User: The target is the bacterial large ribosomal subunit protein bL21: MFAVLKTGGKQYKVAKNDTFAVEKLAAEPGETVQFNDILMLGGDAVTVGVPFVADAAVQAEVVDQFKGPKTISYKKRRRKHSSQRKKGHRQQLTMVRVTEILASGAGKSGVKAAIGAGSAPAAAE

The starting nanobody, numbered sequentially along its chain, is: QVQLQESGGGLVQPGGSLRLSCAASGSMDGFFLIGWYRQPPGKQREWVATIIDYRKIFYADSVKGRFAISRDNAKNTVYLQMNDLKPEDTAVYYCNAQSYDGKSWGQGTQVTVSS

Folding the sequences together gives this model.
């Protein structure tokens, strides 16, 4: 069974025991979090959300907090007067490992939601 | 789109060794999470090893002490050294890499451990 989840504006197709990195989560290595925005579940049977599959979740253990490769952004000016500071940016990322995919029971699991570290408000509704 | 191709699989006796390679069709500089997975016959795919940022390495418990992942950016290649192979290591092995643009999967290479 696999799930397609949405977090940080991106979609991820995942199965149990997969590892992947998402935008930094408000969680520490060793904690288990739950991704509640499930676009679909697949495998032998397919369930497609409108937009999300109700009461479905992907649970994952946080493995590491790290920074991705450096990217450089700057604005070019019409006239060069002096060199501008190059602002290197390394995206803050969280590596997680999928521990379970729940087709139902997400609301009763007791596992905290995967919430981005200061990027979006909590998705509790 | 960077393509990944695994190689180095084959038939090996229990206790033997193999080194798998995962070659990228282009630069691997943008890949920050690279891993190996395997799918045993009739079973679901399972995670084997991951390397982050050249230095942080994680292994599944079933392979710790026997397998070693490494990365050679000059060759755009990731390796999985497999030692002390057991029949339960028989699987199709896949590499996977993640960049800011998403995840890429290889086509797989068969490893068979049998006497």
């Amino acid at each position: 069974m696999f799930a397609v989840l949405k977090t940080g504006g991106k979609q991820y197709k995942v199965a149990k025991n997969d590892t992947f990195a998402v935008e930094k989560l408000a969680a520490e290595p060793g904690e288990t979090v739950q991704f509640n925005d499930i676009l679909m579940l697949g495998g032998d049977a397919v369930t497609v959300g409108v937009p999300f599959v109700a009461d479905a979740a992907v649970q994952a253990e946080v493995v590491d907090q790290f920074k991705g490769p450096k990217t450089i952004s700057y604005k070019k000016r019409r006239r060069k007067h002096s060199s501008q500071r190059k602002k290197g940016h390394r995206q803050q990322l969280t590596m997680v490992r999928v521990t379970e995919i729940l087709a139902s029971g997400a609301g009763k699991s007791g596992v905290k939601a995967a919430i981005g570290a200061g990027s979006a408000p909590a998705a509790a509704e | 789109q960077v393509q990944l191709q695994e190689s180095g699989g084959g038939l090996v006796q229990p206790g033997g060794s193999l080194r798998l390679s995962c070659a990228a069709s282009g630069s691997m500089d943008g890949f920050f999470l690279i891993g190996w997975y395997r799918q045993p016959p009739g079973k679901q795919r399972e995670w084997v090893a991951t390397i982050i940022d050249y230095r942080k390495i994680f292994y599944a418990d079933s392979v710790k002490g026997r397998f070693a992942i490494s990365r050679d950016n000059a060759k755009n290649t990731v390796y999985l050294q497999m030692n002390d192979l057991k029949p339960e290591d028989t699987a199709v092995y896949y590499c996977n890499a993640q960049s800011y643009d998403g995840k890429s999967w290889g086509q797989g290479t068969q490893v068979t451990v049998s006497s």

Reply: All structures and binding effects discussed here are predicted, not measured.

User: Does changing the binder's threonine 50 to tyrosine, glutamine 98 to methionine and tyrosine 100 to serine improve binding?

Reply: No, predicted binding is far worse. Originally, Thr50 hydrogen-bonds to target Thr19, Gln98 to the target backbone at Ala21, and Tyr100 to that backbone at Pro69 and Gln91. The variant cannot be placed reliably, so losing these bonds is only a plausible explanation.

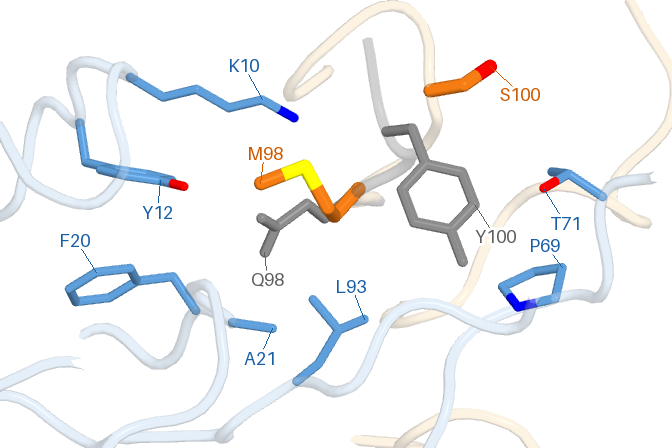
Tyrosine 100 to serine and glutamine 98 to methionine, overlaid on the earlier pose near target Ala21 and Pro69, with old side chains gray, new ones orange and target residues blue. Throughout, dashed lines are the polar contacts of just the one model drawn; the text counts only contacts that most of the models share.

User: Is lysine 56 to arginine with phenylalanine 58 to histidine better, worse or a tie?

Reply: Better, as predicted by the model. Arg56 retains the salt bridge to target Asp64. His58 gives up contact with target Met95 but hydrogen-bonds to Asp64, which phenylalanine cannot do, so a polar ring may suit this acidic spot. Both substitutions enter the working design.

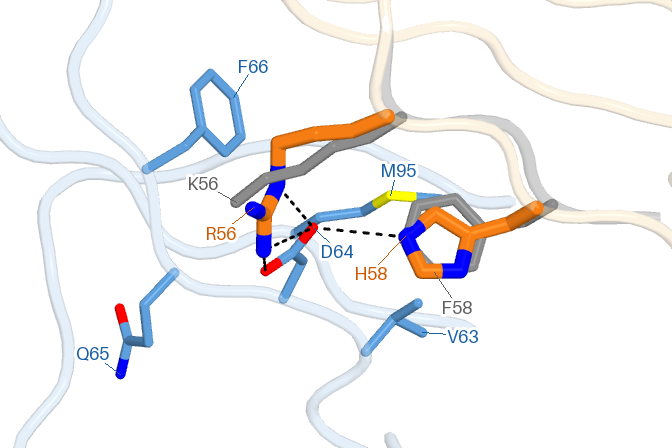
Phenylalanine 58 to histidine and lysine 56 to arginine, near target Val63 and Asp64.

User: True or false: glycine 30 to alanine, histidine 58 to tryptophan and glutamine 98 to histidine would cost binding.

Reply: True, a large loss is predicted, and no dependable pose emerges. Bulkier rings might disrupt the hydrogen bonds from His58 to target Asp64 and from Gln98 to target Ala21.

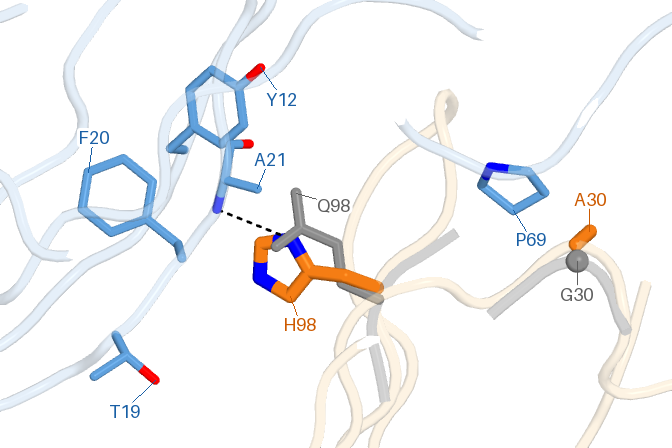
Glutamine 98 to histidine and glycine 30 to alanine, near target Ala21 and Pro69.

User: How do phenylalanine 32 to tyrosine, leucine 33 to phenylalanine and histidine 58 to serine affect complex formation?

Reply: It is predicted to be strongly disfavoured. Tyr32 trades contact with target Ala21 for a hydrogen bond to Gln91, and Phe33 loses target Phe66. Little Ser58 no longer reaches target Val63 or Asp64. The lost packing probably outweighs the new bond.

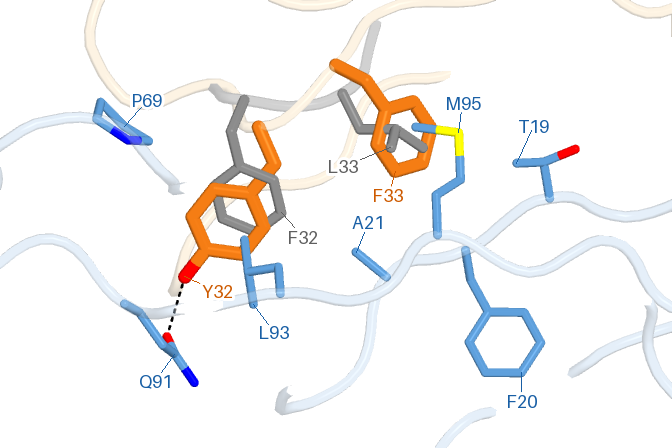
Phenylalanine 32 to tyrosine and leucine 33 to phenylalanine, near target Ala21 and Gln91.

User: Does phenylalanine 32 to tyrosine with glutamine 98 to valine reduce the binder's hold?

Reply: Yes, the modelled hold is reduced. Both positions lose target Ala21, and valine's side chain cannot replace glutamine's hydrogen bond. Binder Tyr100 and Lys103 also lose bonds to the target backbone, suggesting that Gln98 helps seat the CDR3 loop.

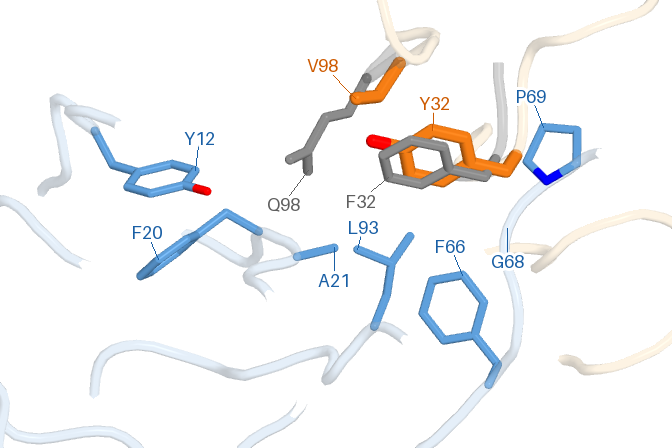
Phenylalanine 32 to tyrosine and glutamine 98 to valine, near target Ala21 and Phe66.

User: Would phenylalanine 32 to isoleucine, threonine 50 to tyrosine and tyrosine 100 to lysine tighten or loosen the grip?

Reply: Loosen it, by prediction. Tyr50 adds packing against target Thr19, but Ile32 loses target Ala21 and Pro69. Lys100 only grazes target Lys10, a like charge, abandoning tyrosine's contacts with the target's Gly68, Pro69 and Gln91.

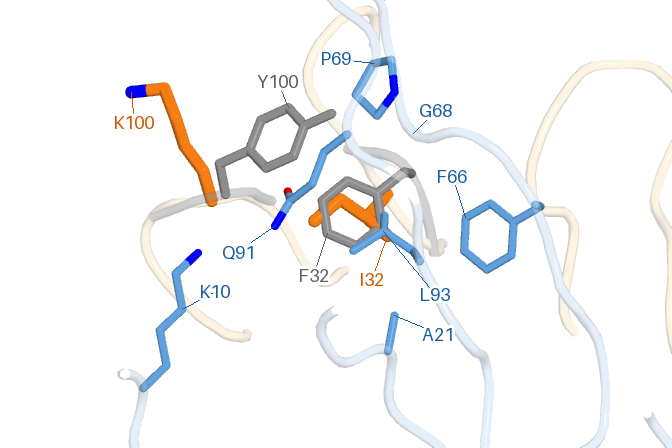
Phenylalanine 32 to isoleucine and tyrosine 100 to lysine, near target Lys10 and Pro69.

User: Do isoleucine 52 to aspartate, arginine 56 to tryptophan and tyrosine 100 to leucine improve binding?

Reply: No, computed binding falls sharply, with no trustworthy pose. Removing Arg56's salt bridge to target Asp64 while placing an acid nearby, where Ile52 meets the target's hydrophobic Phe66 and Met95, could be costly, as could losing Tyr100's ring.

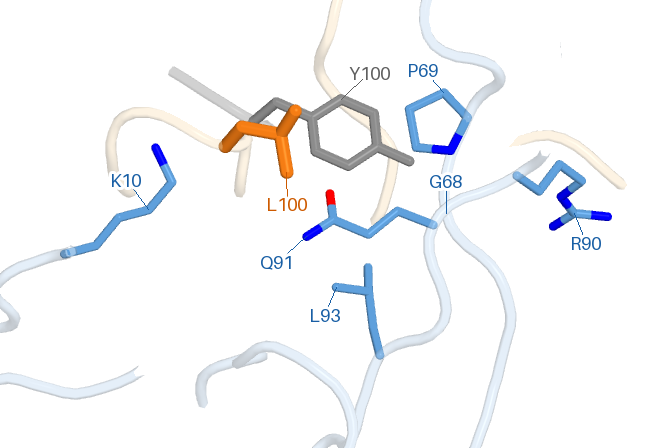
Tyrosine 100 to leucine, near target Pro69 and Gln91.

User: Better, worse or tie: leucine 33 to methionine with isoleucine 57 to threonine?

Reply: A predicted tie, so neither is kept. Flexible, hydrophobic Met33 still lies against target Phe20 and Met95, exchanging Ala21 and Phe66 for Thr19. Binder position 57 makes no lasting contact either way.

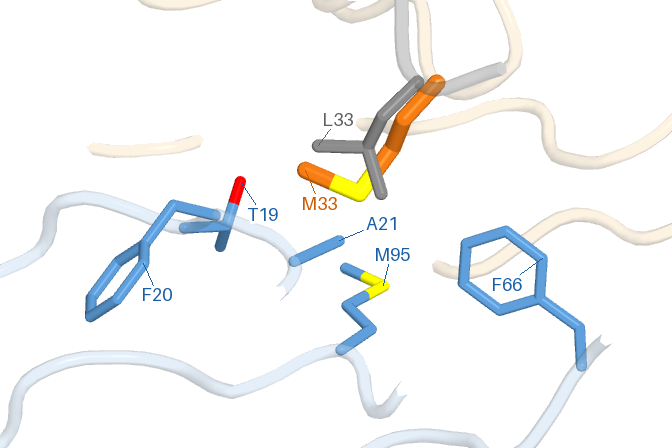
Leucine 33 to methionine, near target Phe20 and Met95.

User: True or false: phenylalanine 32 to tyrosine, leucine 33 to proline and arginine 56 to lysine would cost binding.

Reply: True, the expected loss is large. Lys56 preserves the salt bridge, but Pro33 loses target Phe20, Ala21 and Phe66, while Tyr32 loses target Ala21 and Leu93. Binder Tyr100 sheds hydrogen bonds too. Proline's constrained backbone may distort CDR1.

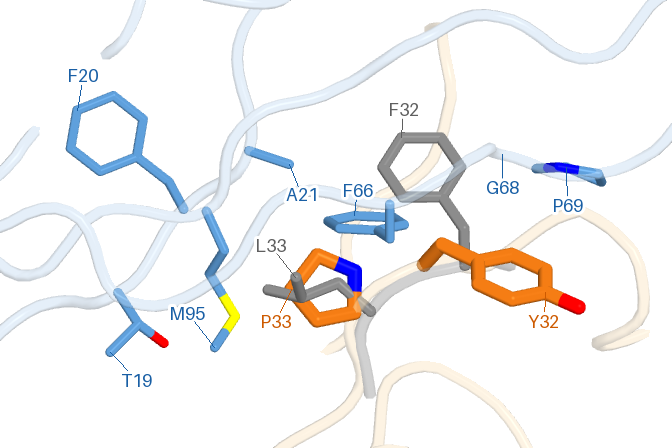
Phenylalanine 32 to tyrosine and leucine 33 to proline, near target Phe20 and Phe66.

User: Predict the effect of leucine 33 to aspartate, histidine 58 to phenylalanine and tyrosine 100 to arginine on complex formation.

Reply: It is predicted to be heavily disfavoured. The pose is uncertain, but Asp33 would bring charge to the target's hydrophobic Phe20 and Met95, Phe58 cannot hydrogen-bond to target Asp64, and Arg100 removes a well-packed ring.

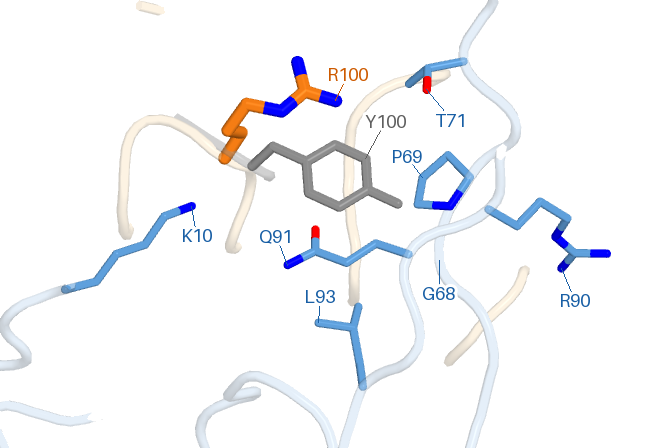
Tyrosine 100 to arginine, near target Lys10, Pro69 and Arg90.

User: Do aspartate 53 to leucine, tyrosine 54 to phenylalanine and lysine 103 to arginine reduce the hold?

Reply: No, the predicted hold becomes firmer. Leu53 meets target Pro69, where aspartate had no stable contact. Arg103 keeps target Phe20, bonds to the target backbone at Lys13 instead of Thr19, and adds a salt bridge to Asp18, plausibly through its broader charged group. Position 54 stays unengaged. All three join the working design.

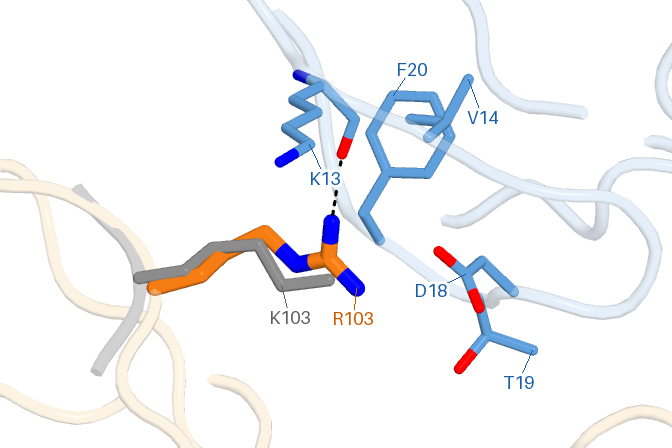
Lysine 103 to arginine, near target Lys13, Asp18 and Phe20.

User: Would leucine 33 to threonine, histidine 58 to tyrosine and tyrosine 100 to leucine tighten or loosen the grip?

Reply: Loosen it, in the model. Tyr58 preserves the bond to target Asp64, so the others look likelier causes. Smaller Thr33 loses target Phe20 and Ala21, and Leu100 merely brushes target Lys10 and Gln91, without tyrosine's hydrogen bonds.

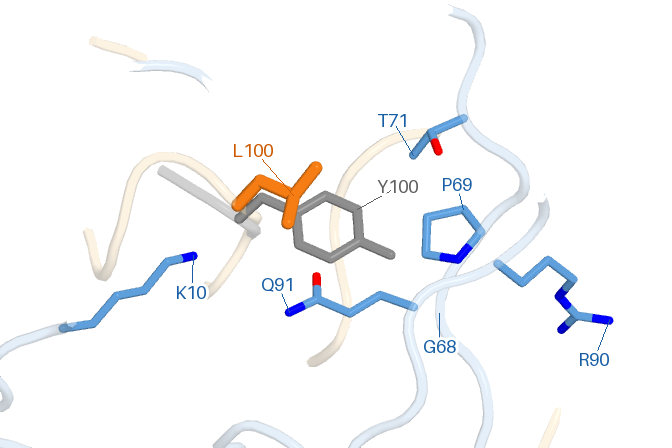
Tyrosine 100 to leucine, near target Pro69, Thr71 and Gln91.

User: Do glycine 30 to leucine, isoleucine 52 to leucine and glycine 102 to glutamate improve binding?

Reply: Yes, predicted binding goes up. Leu30 rests against target Pro69, which glycine hardly reached. Leu52 keeps isoleucine's partners, and Glu102, like glycine, has no steady one. Binder Leu53 gains target Gly68, and Phe54 gains target Arg90. Wider packing may explain the gain, though this step isolates no substitution. All three are carried forward.

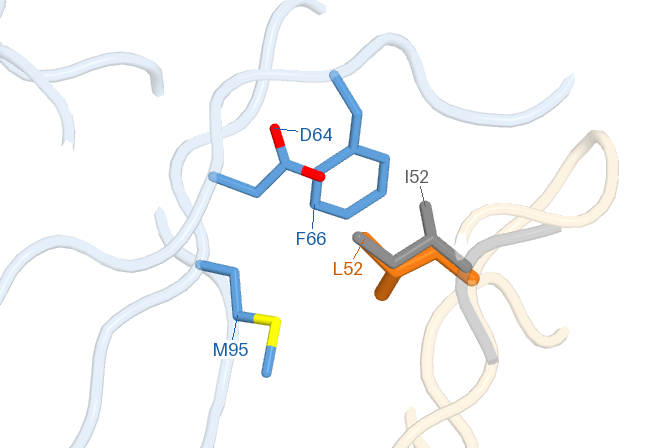
Isoleucine 52 to leucine, near target Asp64, Phe66 and Met95.

User: Tag isoleucine 34 to methionine with glutamine 98 to glutamate as better, worse or tie.

Reply: Worse, by a large predicted margin. Position 34 remains out of steady contact, and Glu98 keeps the bond to target Ala21 while adding Phe20. Binder Leu33 loses target Ala21, and Arg45 its bond to target Asn17, but the contacts hardly explain so large a drop.

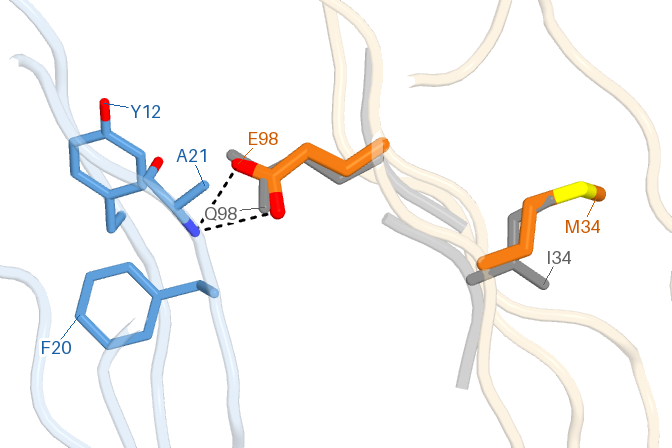
Glutamine 98 to glutamate and isoleucine 34 to methionine, near target Phe20 and Ala21.

User: True or false: phenylalanine 32 to tyrosine, arginine 56 to lysine and histidine 58 to tyrosine would cost binding.

Reply: False, predicted binding stays about the same. Lys56 and Tyr58 preserve the salt bridge and hydrogen bond to target Asp64. Tyr32 loses target Ala21 and Gly68 but still covers Phe66, Pro69 and Leu93. The working design is unchanged.

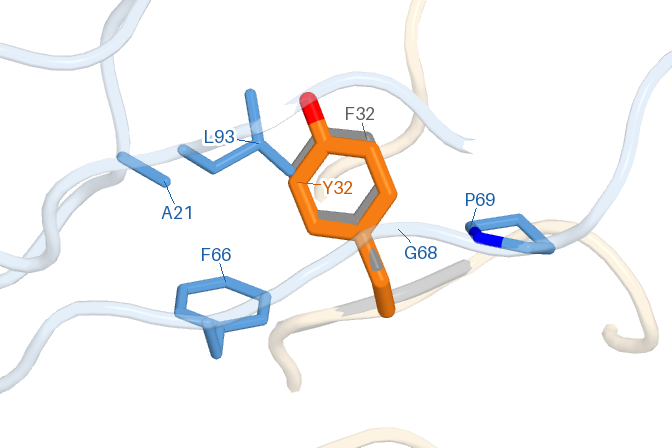
Phenylalanine 32 to tyrosine, near target Phe66, Pro69 and Leu93.

User: What do leucine 33 to glutamine, leucine 52 to asparagine and leucine 53 to isoleucine do to complex formation?

Reply: It is predicted to be strongly disfavoured. Gln33 keeps only target Met95, Asn52 only target Phe66, and Ile53 only target Pro69. Polar amides probably cover this largely hydrophobic surface less well than leucines.

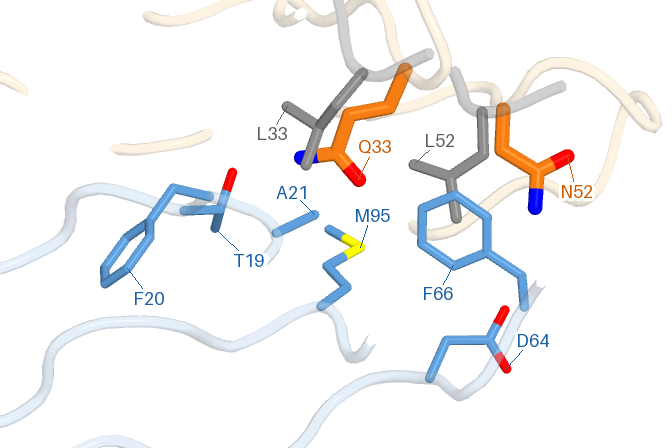
Leucine 33 to glutamine and leucine 52 to asparagine, near target Phe66 and Met95.

User: Does leucine 33 to methionine with glutamine 98 to glutamate reduce the hold?

Reply: Yes, the computed hold is reduced. Met33 keeps leucine's contacts and adds target Thr19. Glu98 still bonds to target Ala21 but stops packing against it, and binder Arg103 loses target Phe20. Since Met33 was tolerated earlier, glutamate is the likelier cause, perhaps because partly burying its charge is costly.

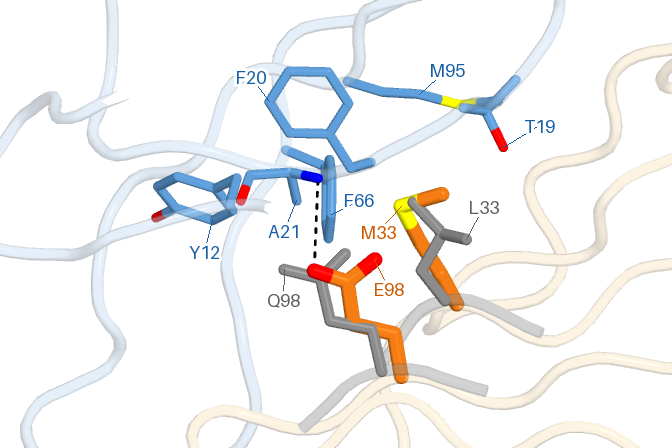
Leucine 33 to methionine and glutamine 98 to glutamate, near target Phe20 and Ala21.

User: Would leucine 33 to tryptophan, leucine 52 to phenylalanine and arginine 103 to isoleucine tighten or loosen the grip?

Reply: Loosen it greatly, the prediction says, leaving no reliable pose. The larger rings may crowd the surface around target Met95, and Ile103 cannot form arginine's salt bridge to target Asp18.

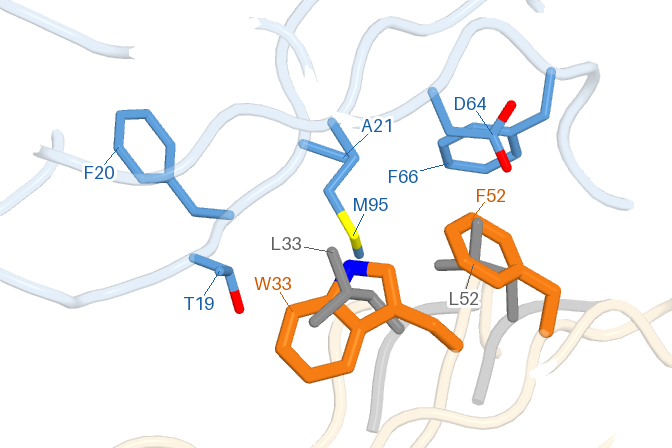
Leucine 33 to tryptophan and leucine 52 to phenylalanine, near target Phe66 and Met95.

User: Which design comes out best, and what does this target want?

Reply: The best is the working design from step 13: QVQLQESGGGLVQPGGSLRLSCAASGSMDLFFLIGWYRQPPGKQREWVATILLFRRIHYADSVKGRFAISRDNAKNTVYLQMNDLKPEDTAVYYCNAQSYDERSWGQGTQVTVSS

It carries Leu30, Leu52, Leu53, Phe54, Arg56, His58, Glu102 and Arg103. Its predicted binding is far better than the starting design's, with moderate confidence in the interface.

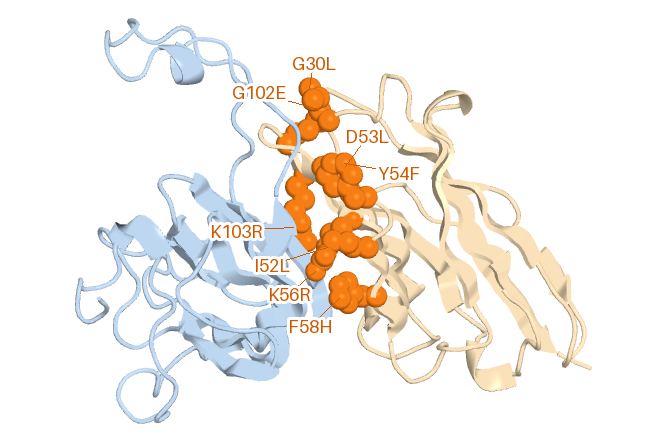
The final complex, with the target pale blue, the binder pale orange and side chains that differ from the start as orange spheres.

The predictions favour hydrophobic cover over the target's Phe20, Ala21, Phe66, Pro69 and Met95: an aromatic ring at binder position 32, leucine or methionine at 33, leucine or isoleucine at 52, and leucines at 30 and 53.

Around that patch, they favour a positive residue at binder position 56 and a hydrogen-bonding ring at 58, both facing target Asp64, with Arg103 facing target Asp18. Binder Gln98 and Tyr100 bond to the target backbone, and every variant replacing either fares worse. The binder's framework residues Tyr37, Arg45 and Trp47, never varied, engage the target around Asp18 and Thr19, as does Thr50.

The predictions argue against polar residues, proline or large rings at binder position 33, polar residues at 52, and negative charge at 98. Because the substitutions come in groups, each single-position preference remains an inference.